Student: How does a small protein grip a site where greasy helical surfaces lie right beside charged side chains? My target is a tetratricopeptide repeat protein from Bacteroidota, or possibly one domain of it.

Target: MKLTLFLISICVLISCNSSEKKKNTNEKPVQAMISSPDYEAISLLGDTLYSQPPATTVVAKYTEKKEAFDKDPSVENYIWYGRFKAYLGKYNEAIDIYTKAIESFPNDARLYRHRGHRYISIRKFNKAITDLNKAAELIEGTENRVEPDGMPNAMNIPVSTLHGNIYYHLGLAHYLNQDMEAALAAYKKCLETSNNPDNMVSSTHWIYMILRRLGREEEAKSYLKPITADLKVIENSAYHKACLFYKGELQLSDINSEEEKDSSSNAALNYAIGNWLYYTGEPTRARVIFEDMVARDDWAAFGHIAAESDLKHNY

Starting minibinder: DEDLSKFSDSQLILMFAHDSTDEEWDEVIAIANSDDENARQKAMDQILEYLQEHYDRSEAEAQ

Predicted starting complex, target first:
Amino acid sequence: MKLTLFLISICVLISCNSSEKKKNTNEKPVQAMISSPDYEAISLLGDTLYSQPPATTVVAKYTEKKEAFDKDPSVENYIWYGRFKAYLGKYNEAIDIYTKAIESFPNDARLYRHRGHRYISIRKFNKAITDLNKAAELIEGTENRVEPDGMPNAMNIPVSTLHGNIYYHLGLAHYLNQDMEAALAAYKKCLETSNNPDNMVSSTHWIYMILRRLGREEEAKSYLKPITADLKVIENSAYHKACLFYKGELQLSDINSEEEKDSSSNAALNYAIGNWLYYTGEPTRARVIFEDMVARDDWAAFGHIAAESDLKHNY
Amino acid sequence: DEDLSKFSDSQLILMFAHDSTDEEWDEVIAIANSDDENARQKAMDQILEYLQEHYDRSEAEAQ
């Protein structure tokens, strides 16, 4: 009874901060649930997950990519059509687009890489792993290449690569499945593809967390050695700050995750700190942070999904 | 006080979960679990007070 009241009171504290936002839950009217095609996913915790309204600029770009695809259903136009369908928050429709594209272009690694990402978004981690392993097979012996941004950064400098993105998402899917050894193997390959500070900090962040979950603290620290405050990151400032926090070179009071450029960066920092509490012996405090995170509507952010997976499997 | 005013309740809870002693944490949890209709606001007020004390102590030691 006391333990139940304790957990309820903590949830009430967190829920009051977001009381005006509709929480994605199974609270939909009964008649509307018969076929339920209007939701995208069921969370690991049993919550019904819905698309958020897209920005007007995203809708305009989607329309452009759809029109290009209608004129010429090349593999490039399939990819852009599927990517912008996903930016509308329509992940199942994006998966259907990539699935159709694979019927025509079964040997293009990009199709499996993009479908694998959206399987992560909808919590189908085993299907994501299958696709990302196929993508990894298809790139064997090929040259790496820049993967064009769907939404260009402020400097319009793409930093991610095809090989890097395949291993990054493979590592993520294994992490979300709580397979830390497989996640570590994939993120080490991801780090090997890195040739810029942005890829270095993002790969190192995940490697550090995985090694700490495995109880390999000294090895985790060794990966942090090249991460310095003066690295010139463009997109991955959140992961850079997380690594500096792990090193003790950035204090929590110097971080305000609410000031990050987007919800993905916000979720990344919140998860980094909550997970740090978890593996440093404060799992009850970490649970409070994870519960606050999953109450938010950014359910496709990787940090949100990681907190959700930890709540499902580790409490 | 002015520095802490920029943080949301969620950020203050995260900072407190990280920075508090076990005694401070247990006290705030007890306030949050009380039967008081204002338990949440009292818990947040206590969090802010402890974080302000930590900030003030840290600044004094840096002098």

Tutor: It has to cover the nonpolar patches while leaving polar groups with partners or access to water. The structures and binding effects we discuss all come from computation, with nothing measured in an assay.

Student: Take Asp9Asn, Gln11Tyr and Ala43Arg together. Binder Gln11 hydrogen-bonds to target Ser257 and the Ile255 backbone, while binder Asp9 and Ala43 only graze target Asn17 and Leu13, respectively.

Tutor: Predicted binding is weaker, so the start remains our working design. The mutant has no reliable placement on the target. Losing the glutamine amide's hydrogen bonds is a plausible cause, but any of the substitutions could contribute.

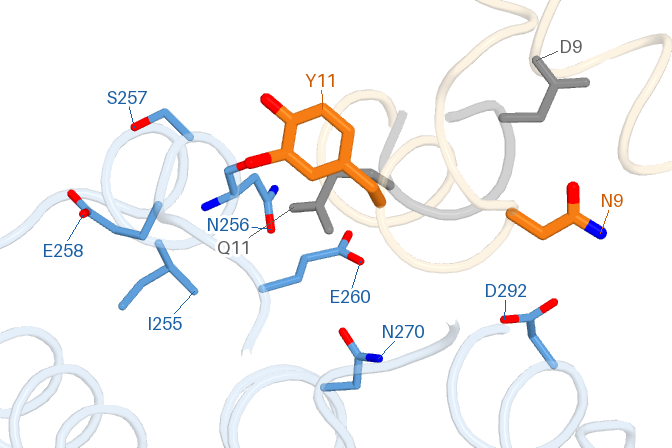
Gln11Tyr and Asp9Asn near target Ile255, Ser257 and Asp292, with old side chains gray, new ones orange and target residues blue. Here and below, any dashes link polar atoms that lie close in one sampled model; some don't hold up in repeat predictions, and the text doesn't count them.

Student: What about Ala17Gln? Binder Ala17 rests against target Ile289, and its backbone hydrogen-bonds to target Arg285.

Tutor: That is expected to hurt badly, and no trustworthy bound arrangement emerges. Glutamine has the same backbone as alanine, so I infer that its long polar side chain fits poorly where a methyl group meets isoleucine.

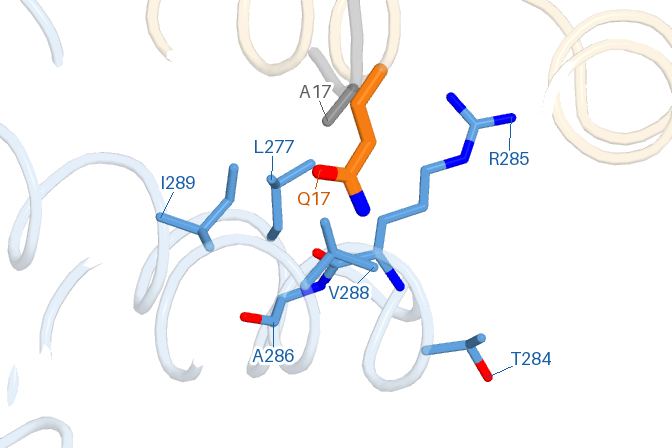
Ala17Gln laid onto the earlier pose, near target Leu277, Arg285 and Ile289.

Student: Consider Ser20Leu, Ile29Lys and Arg40Glu. Binder Ser20 hydrogen-bonds to target Arg285 through both backbone and side chain, and binder Ile29 lies against target Phe6 and Ile10. Binder Arg40 touches target Leu13 and Cys16, with hydrogen bonds to target Asn17 and the Leu13 backbone.

Tutor: Predicted affinity falls steeply, and the new contacts are too uncertain to describe. This mutant removes a hydroxyl, puts a charge at a greasy contact and reverses another charge. Each could be costly, and their effects cannot be separated.

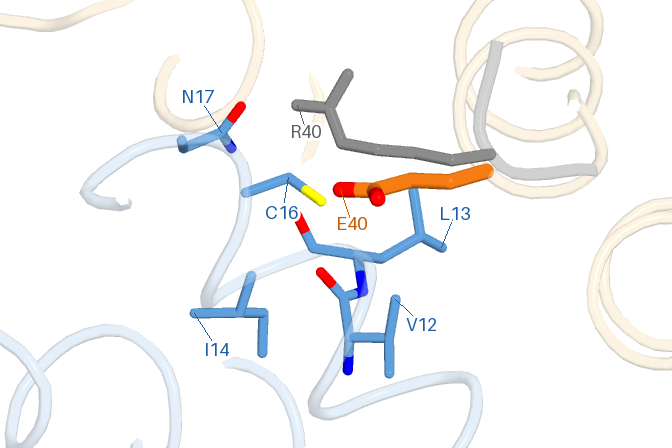
Arg40Glu superimposed on the earlier pose, beside target Leu13, Cys16 and Asn17.

Student: And Ser20Phe alone, replacing that same partner of target Arg285?

Tutor: It is predicted to bind far more weakly, without a dependable pose. Phenylalanine cannot reproduce the hydroxyl's hydrogen bond, and its ring may crowd the binder loop that meets the arginine. We still hold the starting design.

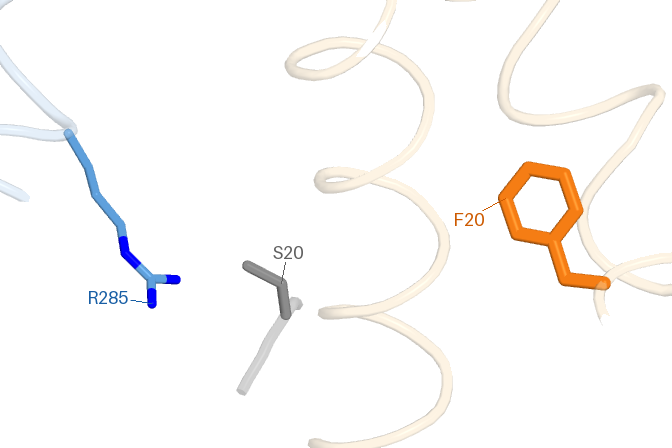
Ser20Phe laid onto the earlier pose, next to target Arg285.

Student: What does Leu14Val do? Binder Leu14, in the first helix, sits among target Leu252, Asn270, Ile273 and Ile289.

Tutor: Predicted affinity rises, and this becomes the working design. Valine touches the same residues, but the binder shifts and its Gln11 loses the hydrogen bonds to target Ile255 and Ser257. A shorter hydrophobic side chain may let the helix settle more comfortably, though the contacts alone don't explain the gain.

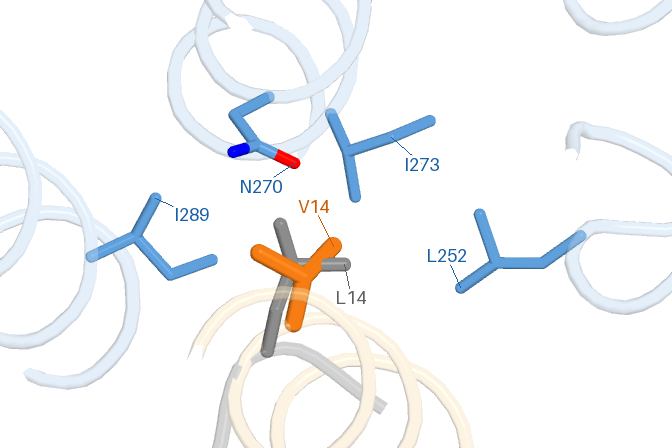
Leu14Val among target Leu252, Asn270, Ile273 and Ile289.

Student: How about Ser20His, again at the loop serine that hydrogen-bonds to target Arg285?

Tutor: Predicted binding is much weaker, so serine stays. The mutant cannot be positioned with any certainty. Histidine can form hydrogen bonds, yet it fares like phenylalanine, suggesting that polarity is not enough and that serine's small size and short reach matter.

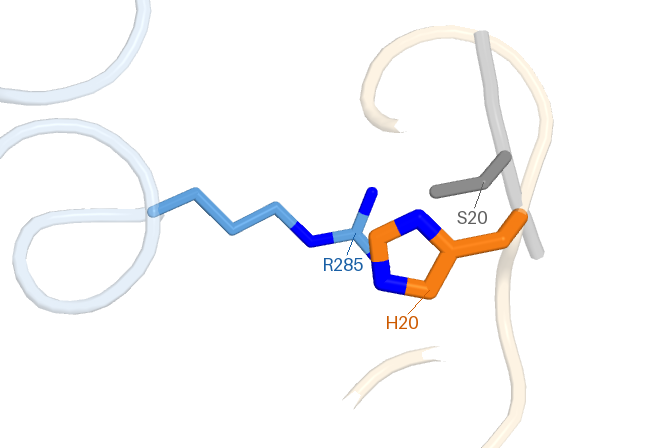
Ser20His overlaid on the earlier pose, beside target Arg285.

Student: Now Ile29Val, in the second helix. In the working design's present pose, binder Ile29 has no lasting contact with the target.

Tutor: It is expected to hurt a great deal, and we keep isoleucine. Valine makes no lasting contact either, so the interface offers no explanation. The missing methyl group might support the binder's own packing, but that is a guess.

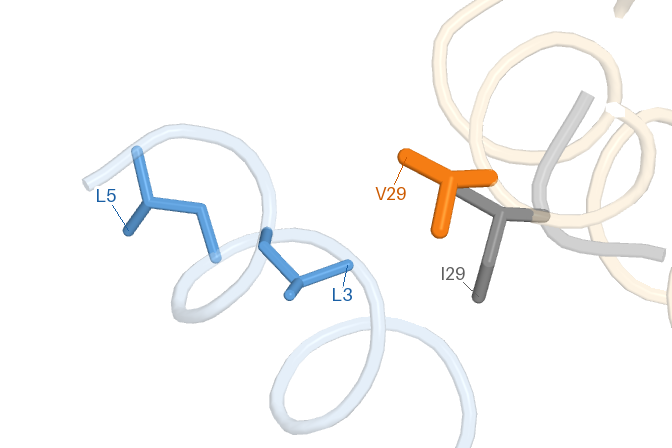
Ile29Val with target Leu3 and Leu5.

Student: And Arg40Gln? Binder Arg40, in the third helix, now just brushes target Ile14.

Tutor: Predicted affinity falls, so arginine remains. Glutamine skims target Ile8, the pose moves, and binder Met15 comes away from target Leu252. The cost may lie in that wider rearrangement, since the arginine's own contact is so light.

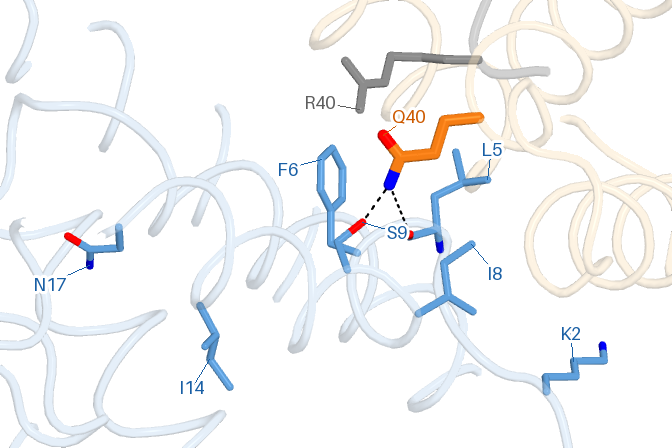
Arg40Gln with target Ile8, Ile14 and Asn17.

Student: What happens with Trp25Phe? Binder Trp25, in the second helix, leans on target Arg285 and Val288.

Tutor: This mutant is predicted to bind far more tightly and becomes the working design. Phenylalanine keeps both partners and adds target Thr284. As the binder moves, its Gln11 hydrogen-bonds with target Asn256 and its Ile13 meets target Asp292. Meanwhile, binder Phe7 leaves target Asn256, and binder Val14 and Met15 leave target Leu252. The smaller ring probably seats better against this target helix, enough to outweigh those losses.

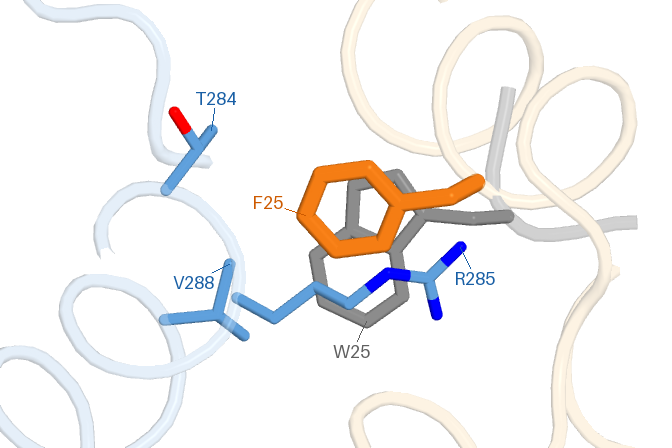
Trp25Phe against target Thr284, Arg285 and Val288.

Student: Suppose we combine Glu2Val, Glu24Gln and Ser58Lys. None of the original binder residues touches the target consistently.

Tutor: The combination is expected to help, and all three are carried forward. Binder Val2 settles on target Ser253, binder Lys58 grazes target Gln251, and binder Gln24 has no regular partner. In the shifted pose, binder Phe7 gains target Ser253 and Asn256 and binder Val14 gains target Asn270, while binder Gln11 loses its bonds to target Asn256. Added packing may contribute, as may a less negative binder facing a site with acidic residues, but no single substitution can take the credit.

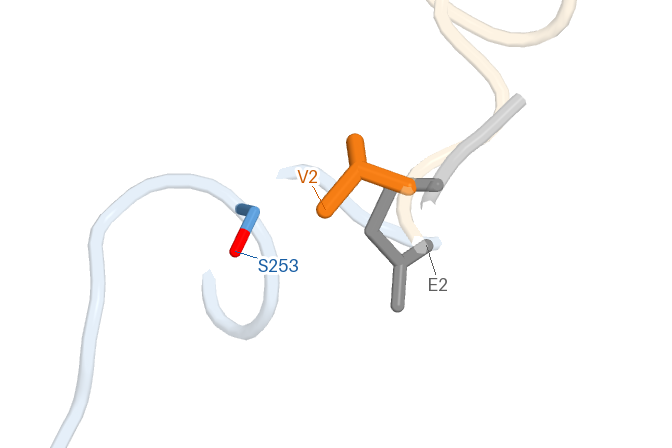
Glu2Val beside target Ser253, with the old binder laid onto the new pose.

Student: What of Ser8Thr? Binder Ser8 is a loop residue, currently without a steady target partner.

Tutor: Predicted binding is essentially unchanged, so the working design stands. Threonine finds no partner either, and binder Asn33 loses its packing against target Phe6. The extra methyl group seems to have little to do here.

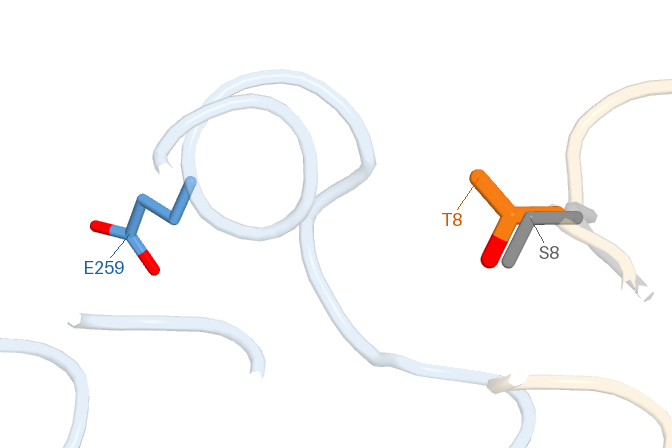
Ser8Thr with target Glu259.

Student: Take Phe7Thr, Ser10Asp and Met15Ser. Binder Phe7 covers target Ser253 and Asn256, binder Ser10 hydrogen-bonds to target Asn270 and Asp292, and binder Met15 lies on target Leu252 and Ser253.

Tutor: Together they are expected to hurt, and none is kept. Binder Thr7 has no persistent contact, while binder Ser15 hydrogen-bonds to target Asn256. Binder Asp10 keeps the bond to target Asn270 and touches target Arg296, but loses the bond to target Asp292. Elsewhere, binder Arg40 gains target Cys16, and binder Asn33 stops packing against target Phe6. Shedding two large nonpolar side chains could explain the result, as could placing one aspartate near another.

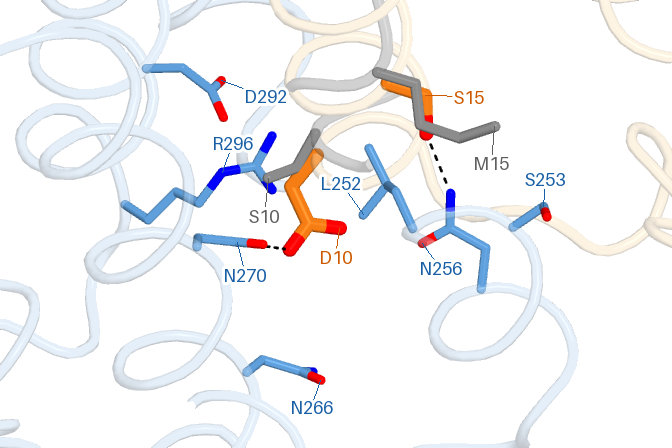
Ser10Asp and Met15Ser with target Leu252, Asn256, Asn270, Asp292 and Arg296.

Student: How do Phe7Trp, Ile29Trp and Asn33Val fare? Binder Phe7 touches target Ser253 and Asn256. Binder Ile29 and Asn33 now both touch target Phe6, and the asparagine also hydrogen-bonds to its backbone.

Tutor: Predicted affinity falls sharply, and the mutant is set aside. Binder Trp7 meets target Ser257, binder Trp29 meets target Val288, and binder Val33 has no stable contact. The binder shifts, with its Gln11 and Met15 engaging target Asn256 and its Val2 leaving target Ser253. Losing the hold on target Phe6 may matter, as may the bulk of two tryptophans.

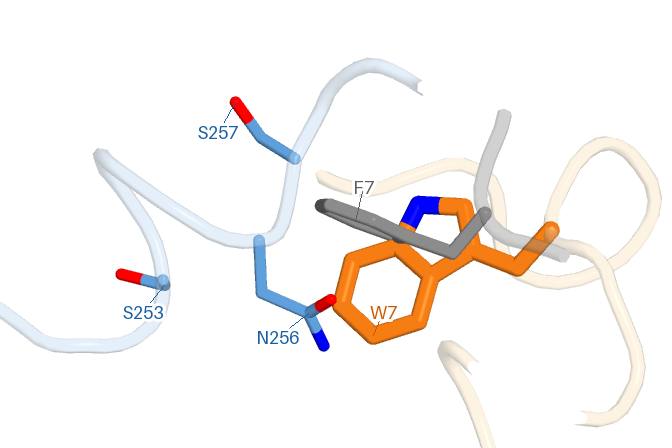
Phe7Trp near target Ser253, Asn256 and Ser257.

Student: And Ile13Leu? Binder Ile13, in the first helix, only lightly touches target Val288 and Asp292.

Tutor: Predicted affinity holds about level, so isoleucine stays. Leucine sits more fully against both, but the pose moves: binder Ser10 loses its hydrogen bonds to target Asn270 and Asp292, and binder Phe7 leaves target Asn256. The gains and losses appear to cancel.

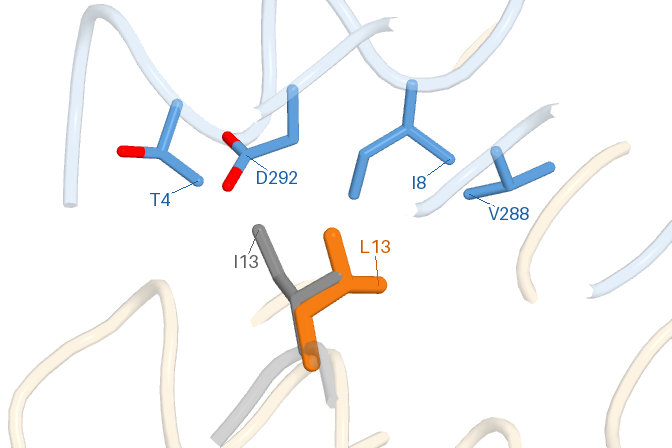
Ile13Leu beside target Val288 and Asp292.

Student: Consider Phe16Trp, Asp22Tyr and Asn33Thr. Binder Phe16 grazes target Arg285, and binder Asp22 forms a salt bridge with that arginine while lying near the like charge of target Glu282. Binder Asn33 touches target Phe6 and bonds to its backbone.

Tutor: Predicted binding is far weaker, leaving the working design as it is. Binder Trp16 only skims target Arg285 and Val288, and binder Thr33 has no regular partner. Binder Tyr22 lies against target Glu282 and Arg285, hydrogen-bonding to the glutamate. Relieving the repulsion may not repay the loss of the salt bridge and the asparagine's contacts, though the blame cannot be divided.

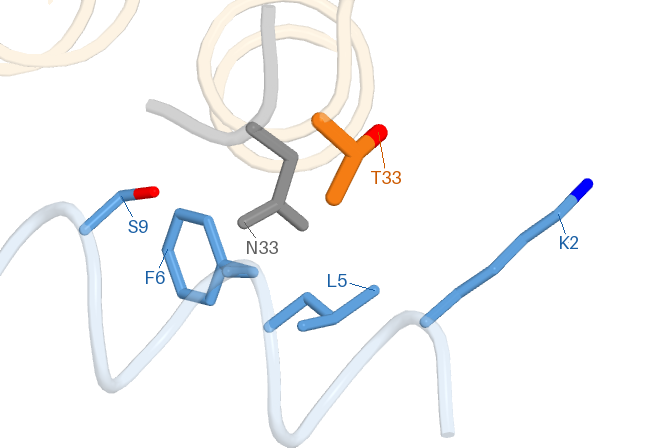
Asn33Thr near target Leu5, Phe6 and Ser9.

Student: What about Ala39Val? Binder Ala39, in the third helix, makes a glancing contact with target Leu13.

Tutor: It is predicted to bind more weakly, so alanine is retained. Valine has no consistent target contact, although binder Gln11 gains a hydrogen bond to the backbone of target Asn256. Those contacts don't account for the decline, but valine's lower preference for helices might.

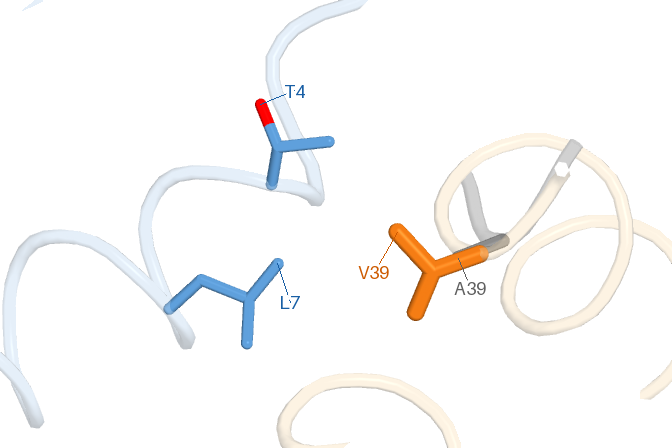
Ala39Val with target Thr4 and Leu7.

Student: Which design comes out best overall?

Tutor: The one carrying Glu2Val, Leu14Val, Glu24Gln, Trp25Phe and Ser58Lys. Its predicted binding is far stronger than the start's, and its interface is modelled with confidence.

Its sequence: DVDLSKFSDSQLIVMFAHDSTDEQFDEVIAIANSDDENARQKAMDQILEYLQEHYDRKEAEAQ

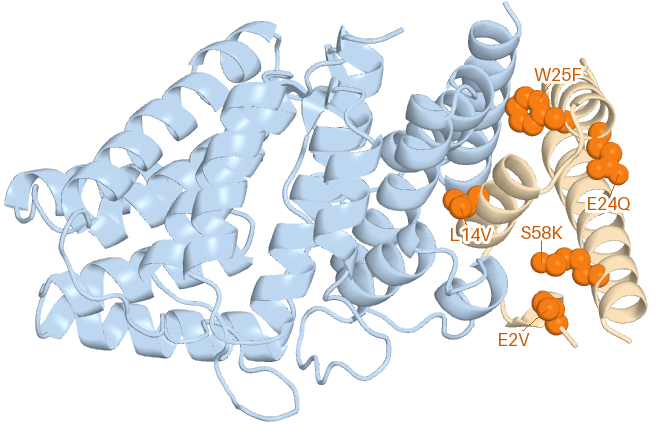
The whole final complex, with the target pale blue, the binder pale orange and side chains that differ from the start as orange spheres.

Student: So what does this target want from a binder?

Tutor: The predictions favor a polar cradle for target Arg285, built from the binder's small Ser20, its acidic Asp22 and the backbones of its Ala17, Ser20 and Thr21. Beside that, they favor modestly sized hydrophobic side chains: valine over leucine at binder position 14, against target Ile273 and Ile289, and especially phenylalanine over tryptophan at binder position 25. Binder His18 lies against target Phe245, Leu252, Ile273 and Trp276, though no mutant tests it.

Around this core, the predictions favor keeping binder Ile29, Ala39 and Arg40. They also lean toward the binder's nonpolar Val2, Phe7 and Met15 and its hydrogen-bonding Ser10 and Asn33, although that evidence comes only from combined substitutions. They argue most clearly against enlarging binder Ala17 or Ser20 and against shortening binder Ile29.